Designing a minibinder against Stage V sporulation protein S

The target was Stage V sporulation protein S, from the Bacillota. Its binding site combined a helical face with the strands beside it, offering both hydrophobic side chains and exposed backbone. Nothing was tested at the bench, so every structure and every change in binding was a model's prediction.

Target sequence: MKGADNIVEMKIGSGTKNGEKIRGYAPRCGKSLCELLKQNGEINIKSMGGAATNNAVKAIAHAQNLLEEENLGLIADSFVFKTEHMIREDGAEVDGVLLQIHTKLVA

Starting binder, 74 residues: SIFRFRNVVSERLPGGMVRTSLELVDPDGRVVQRLVGDIDAEDSLRDYRVEATPIDDEGRYRLTVRRLSAAELQ

Modelled complex:
């Protein structure tokens, strides 16, 4: 694994593929985050754009619920943003923003 | 100190989608970042309460994310 800070990364996407919603996407991301936190102690979540960030927030909520069942928790203690300008297929100009959320397992 | 996420709908799209600006709002009420995305009209952060509480003097926050009930969404 490995960002420049040696923290394991988890990418969370828009939850759509070819315009179709992926069923159960945010809950599955939450389950994965829960397991990765238990394995690694900390995880950097990366999301690009509003749809993906919407899913990242929901995934954190799902992971918190799962961890609570085991008397554990998570904290999200930093947010790092990087703006990327994008042009979609229809020519519209939009900002794509990478959001990195650092999360840690707590006992 | 509470950061909040909110969706601001700017356009309706085919297939039940909306174009939103997902705004991150700091404790002073300022929009500190805006994230554009196309989401299902029924799938927004308005269903979630997101709060960040300081945990130490080094600028770290505990993020609490809770799904709102149907009653809270009225």
């Amino acid at each position: 694994m490995k960002g420049a800070d040696n923290i394991v990364e988890m990418k969370i996407g828009s939850g759509t593929k070819n315009g179709e919603k992926i069923r159960g996407y945010a809950p599955r991301c939450g389950k994965s985050l829960c397991e990765l936190l238990k394995q690694n102690g900390e995880i950097n979540i990366k999301s690009m754009g509003g749809a993906a960030t919407n899913n990242a927030v929901k995934a954190i909520a799902h992971a918190q619920n799962l961890l609570e069942e085991e008397n554990l928790g998570l904290i999200a203690d930093s947010f790092v943003f990087k703006t990327e300008h994008m042009i979609r297929e229809d020519g519209a100009e939009v900002d794509g923003v990478l959001l990195q959320i650092h999360t840690k397992l707590v006992a | 100190s509470i950061f909040r996420f909110r969706n601001v709908v700017s356009e309706r799209l085919p297939g039940g989608m909306v174009r939103t600006s997902l705004e991150l709002v700091d404790p002073d009420g300022r929009v500190v970042q805006r994230l554009v995305g196309d989401i299902d009209a029924e799938d927004s952060l308005r269903d979630y309460r997101v709060e960040a509480t300081p945990i130490d003097d080094e600028g770290r926050y505990r993020l609490t994310v809770r799904r709102l009930s149907a009653a809270e969404l009225q």

The target's helical face ran from G50 to Q64, and its neighbouring strand from A76 to F81. Each candidate carried substitutions in the binder and was compared with the parent, the best design up to that point.

We began with L35Y/Y48L, which weakened predicted binding. In the parent, L35 had packed against target T53 and V97, and Y48 against target K58 and A61. The model could not place the candidate confidently, so its new contacts were unknown. Either a bulkier ring at 35 or the loss of one at 48 could have been responsible.

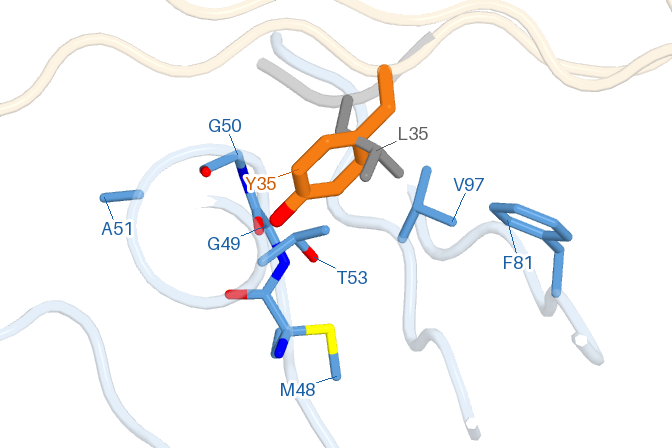
L35Y overlaid on the parent's pose near target T53, F81 and V97, with the old side chain gray, the new one orange and target residues blue. In every panel, a dashed line is a polar contact in that particular model; some don't hold up in repeat predictions, and the text doesn't count them.

With D43E, predicted binding was weaker. The binder's aspartate had formed salt bridges from a loop to target K21 and K58. Glutamate kept the charge but added a carbon, perhaps putting the carboxylate out of position, although the pose was too uncertain to tell.

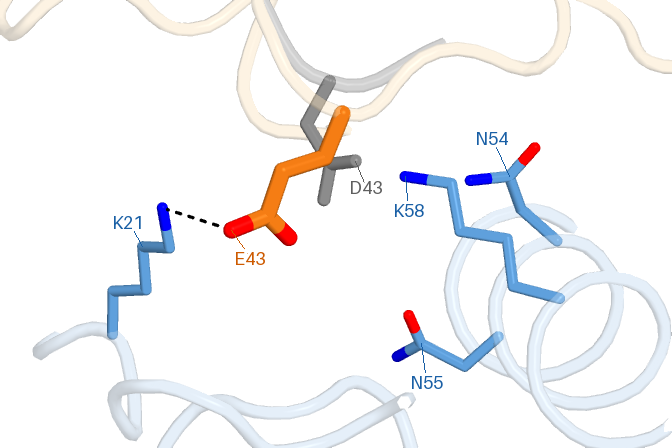
D43E beside target K21 and K58.

F5N lowered predicted binding. The binder's phenylalanine had rested on target V57 and F79, bridging helix and strand. A small polar amide was probably a poor cover for that hydrophobic patch, but no reliable pose emerged.

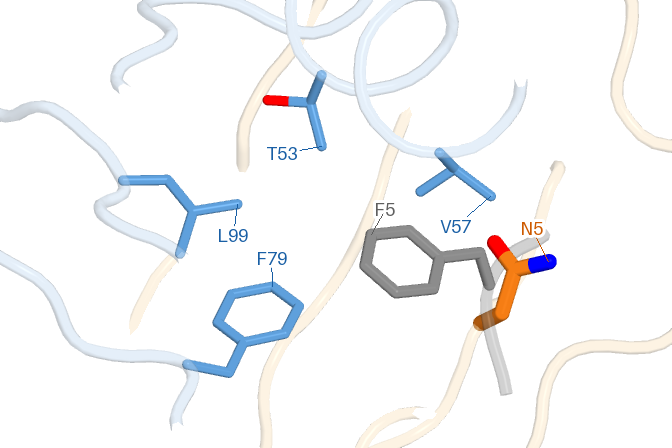
F5N near target V57 and F79.

For G37F/A70S, the prediction was weaker binding. Binder G37 had only grazed target G50 and A51, while A70 had no lasting contact. A phenyl ring may have crowded the start of the target helix, though the placement was doubtful and the two substitutions were not separated.

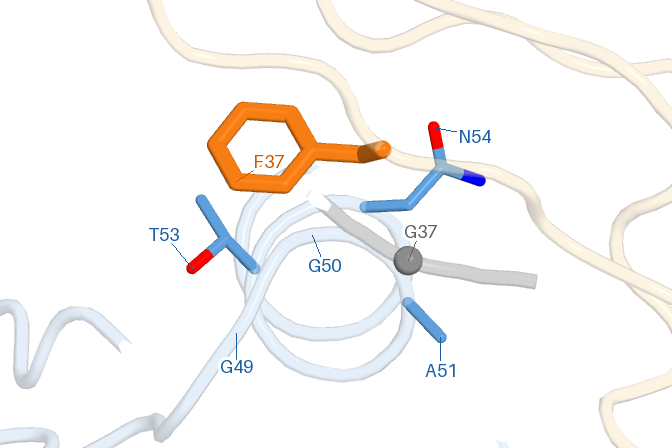
G37F superimposed on the parent's pose, near target G50 and A51.

Next came I39H/R62Y, predicted to bind more weakly. Binder I39 had packed on target A51, and R62 had brushed target I75 and A76. Histidine may have suited the alanine's methyl group less well than isoleucine did, but with an unsettled pose, the tyrosine could equally have mattered.

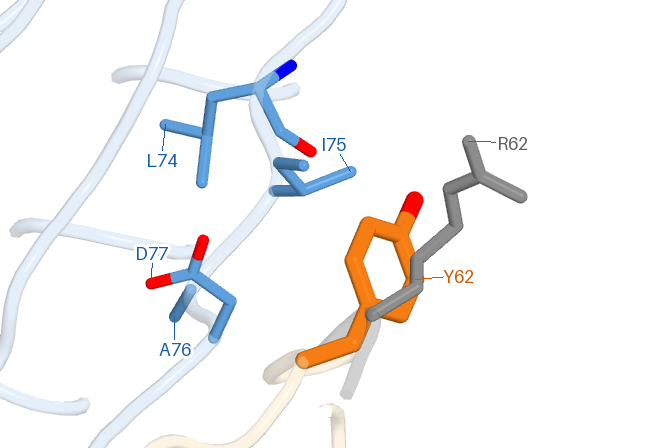
R62Y laid onto the parent's pose, beside target I75 and A76.

V65F reduced predicted binding. The binder's valine had nestled among target V57, I60 and A61, with a backbone hydrogen bond to target Q64. The candidate had no dependable pose, and a plausible reading was that phenylalanine was too large for this spot on the helix.

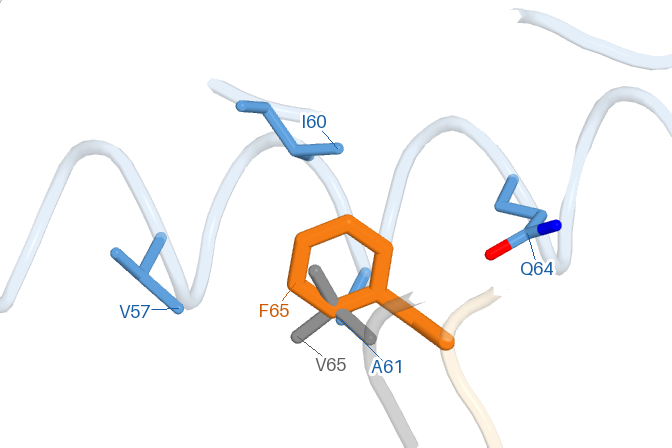
V65F among target V57, I60, A61 and Q64.

Predicted binding fell with F5V, and the model was unsure where the binder sat. Valine was hydrophobic, but had less reach than the ring that had touched target V57 and F79. Together with the asparagine result, this suggested that binder position 5 needed size as well as nonpolar character.

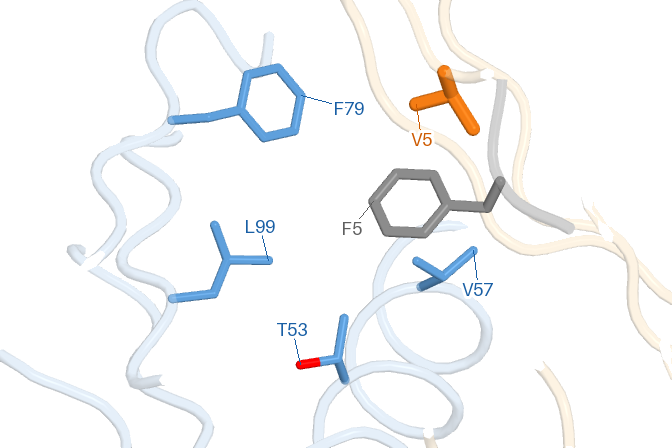
F5V overlaid on the parent's pose, near target V57 and F79.

Y48T/R62H gave weaker predicted binding, with no trustworthy placement. It removed the binder tyrosine lying across target K58 and A61, along with the lightly engaged R62. Both smaller replacements for Y48 had fared poorly, hinting that its broad ring was useful, but each had come with a second substitution.

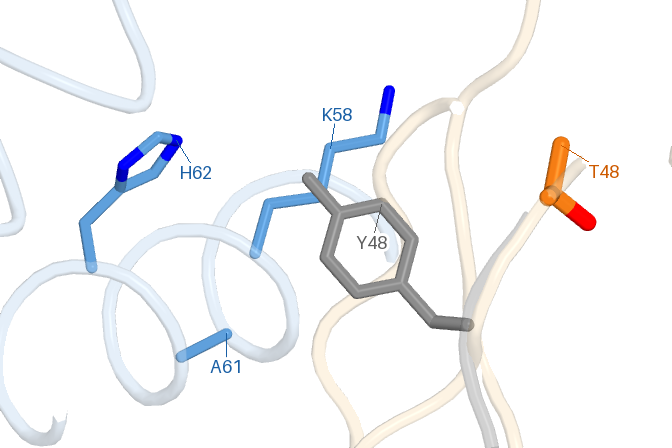
Y48T superimposed on the parent's pose, near target K58 and A61.

When we came to L22K, predicted binding dropped. The binder's leucine had packed on target T53. Lysine would have brought a charge into that contact, probably at a cost in shedding water, though the uncertain pose left this unconfirmed.

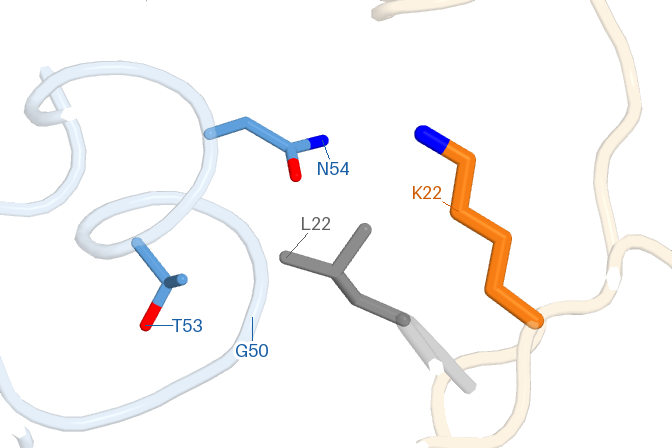
L22K near target G50, T53 and N54.

The pair R60P/Y61L was predicted to weaken binding. Binder R60 had leaned on target D77, and Y61 had skimmed target I75, A76 and D77. Proline may have distorted the approach to the binder's fifth strand, or the ring may have been missed; the complex was too poorly defined to decide.

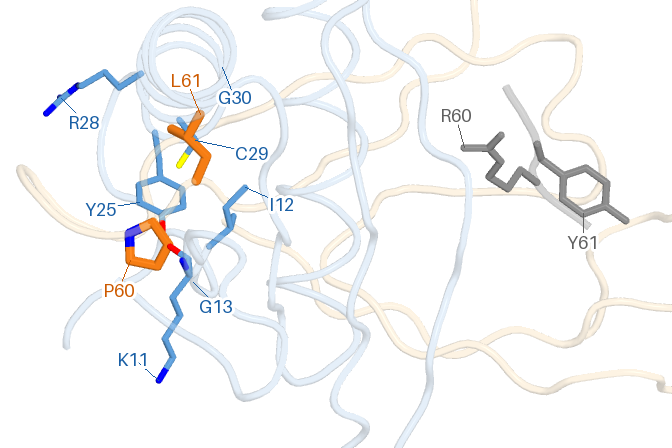
R60P/Y61L laid onto the parent's pose, with target K11, I12, Y25 and R28 among the residues drawn.

Q33R/L35M made predicted binding much stronger, and this candidate became the parent. Binder R33 packed on target F81, as the glutamine had. M35 kept the leucine's contact with target T53 but exchanged V97 for F81, so both new side chains met the same ring. Arginine can lie well against an aromatic face, and flexible methionine may have fitted where the rigid tyrosine tried earlier could not. Neither was tested alone, so the gain belonged to the pair.

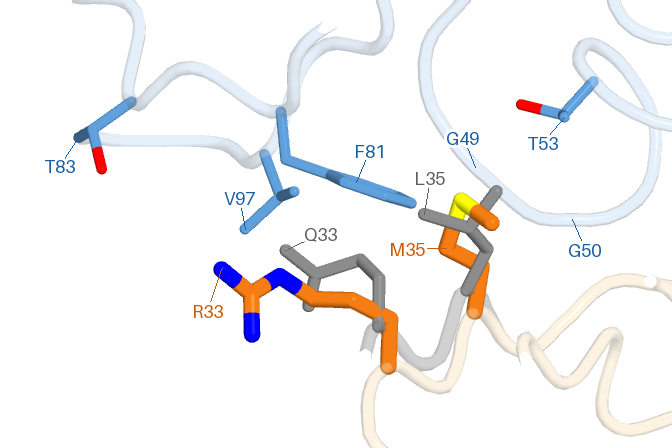
Q33R/L35M near target T53, F81 and V97.

On this parent, L45T weakened predicted binding sharply. The binder's leucine had reached from a loop onto target N54 and V57. Shorter, more polar threonine probably covered the helix less well, although the model offered no firm pose to show it.

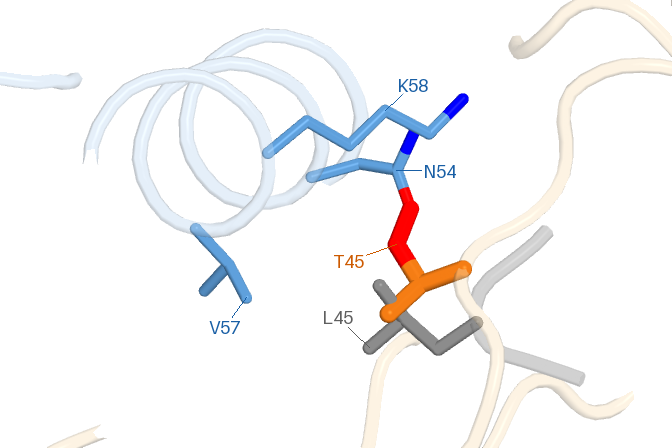
L45T beside target N54, V57 and K58.

Far weaker binding was predicted for L24E/R60H. Binder L24 had packed on target F81, and R60 in this parent lay against target V80. The candidate could not be positioned reliably. A carboxylate against the phenyl ring was a likely liability, but the histidine might have contributed.

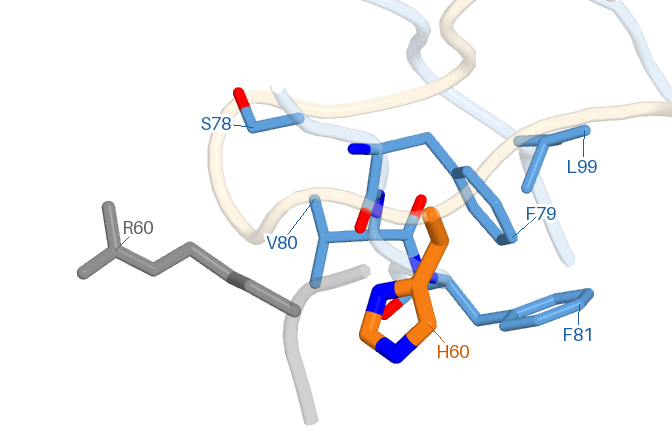
R60H overlaid on the parent's pose, near target V80 and F81.

N7Q strengthened predicted binding and was carried forward alongside Q33R/L35M. Binder N7 had hydrogen bonded to target N54 in the starting design, but scarcely reached it in the current parent. Glutamine made that bond, presumably helped by its extra carbon. Binder D43 also regained a salt bridge with target K21, so the benefit may have extended beyond the substituted position.

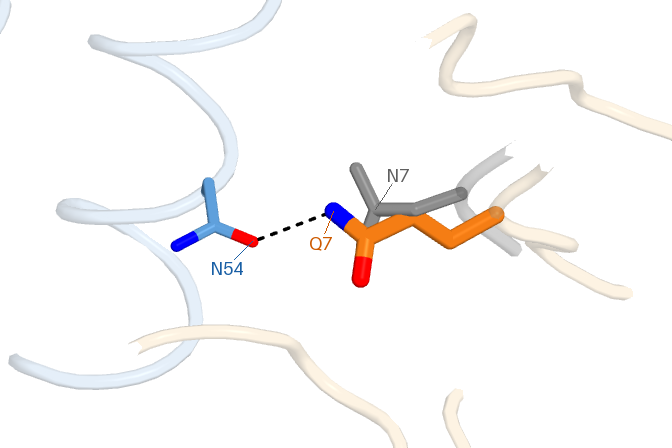
N7Q beside target N54.

G37P cut predicted binding steeply. The binder's glycine had lightly touched target G50 and A51, whereas proline held no steady contact, and the surrounding interface rearranged. Binder Q7 lost its hydrogen bond to target N54, and I39 left target A51 and N54. New contacts appeared, from binder M17 to target K21, D38 to target A51 and D40 to target N54, but apparently did not compensate. Like the earlier phenylalanine, proline may have needed room that this close approach lacked.

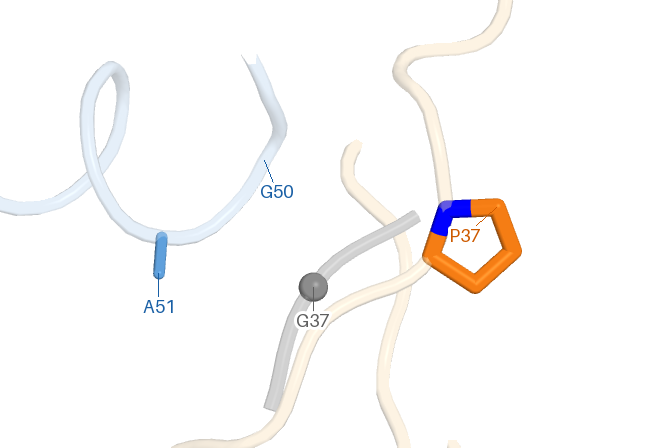
G37P near target G50 and A51.

Y61V left predicted binding much weaker. In this parent, binder Y61 packed on target F79 and F81 and shared a backbone hydrogen bond with F79. Valine kept only the packing on F79, and binder I55 also lost touch with target S78. The large ring seemed to help hold the two strands together, a reading compatible with the earlier leucine variant.

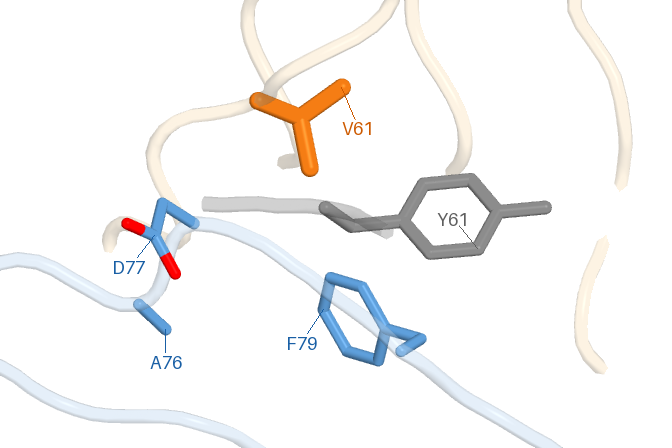
Y61V near target A76, D77 and F79, with the parent laid onto the new pose.

With L24E/I39L, predicted binding declined greatly and the pose was unresolved. Binder L24 had contacted target F81, and I39 had contacted target A51 and N54. Two poor candidates now shared the glutamate, which added to the suspicion against it, though the altered branching at 39 could also have hurt.

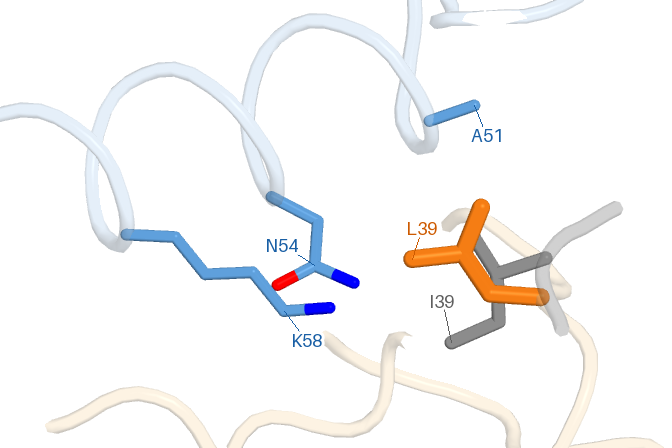
I39L near target A51, N54 and K58.

L45T was then tried on the parent containing Q7, and predicted binding was far weaker. Here the binder's leucine had packed on target N54, V57 and K58. Threonine kept the first two and made a backbone hydrogen bond to N54, but no longer touched K58. Both results with this substitution suggested that the leucine's longer nonpolar side chain was what the site favored.

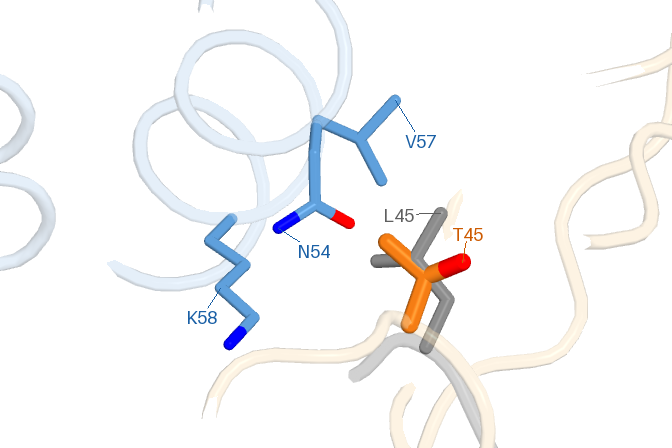
L45T against target N54, V57 and K58.

The best design overall was N7Q/Q33R/L35M. Its predicted binding was much stronger than that of the starting binder, and its interface was modelled with confidence.

Final sequence: SIFRFRQVVSERLPGGMVRTSLELVDPDGRVVRRMVGDIDAEDSLRDYRVEATPIDDEGRYRLTVRRLSAAELQ

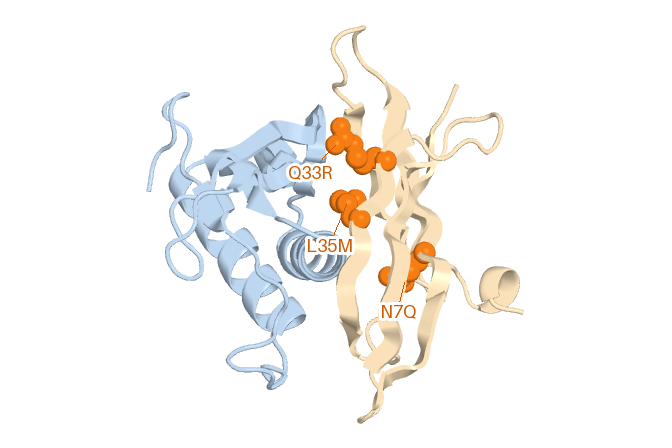
The final complex, with the target pale blue, the binder pale orange and the side chains of N7Q, Q33R and L35M as orange spheres.

So what did this target want? Along its strand, the predictions favored broad cover of the two phenylalanines. Binder L24, R33, M35 and Y61 gathered on target F81, while F5, A52, Y61 and L63 met target F79, with aromatic rings preferred at binder positions 5 and 61. Backbone hydrogen bonds joined binder Y61, L63 and V36 to target F79, A76 and G50, respectively.

On the helix, they favored nonpolar side chains of fitting size: binder L22 and M35 on target T53, I39 on target A51, L45 on target V57 and K58, and compact V65 among target V57, I60 and A61. Binder Y48 also covered target A61, though the case for its ring rested on paired substitutions. The favored polar partners were a glutamine at binder position 7, long enough to reach target N54, and an aspartate at 43, which joined binder D40 in pairing with target K21.

The predictions argued against shrinking binder F5, L45 or Y61, enlarging V65, lengthening D43 or replacing G37 with proline. They also discouraged charge at binder position 22 and, less certainly, at 24. Many of those warnings came from candidates with uncertain poses, so the direction of the predicted change was better supported than its structural explanation.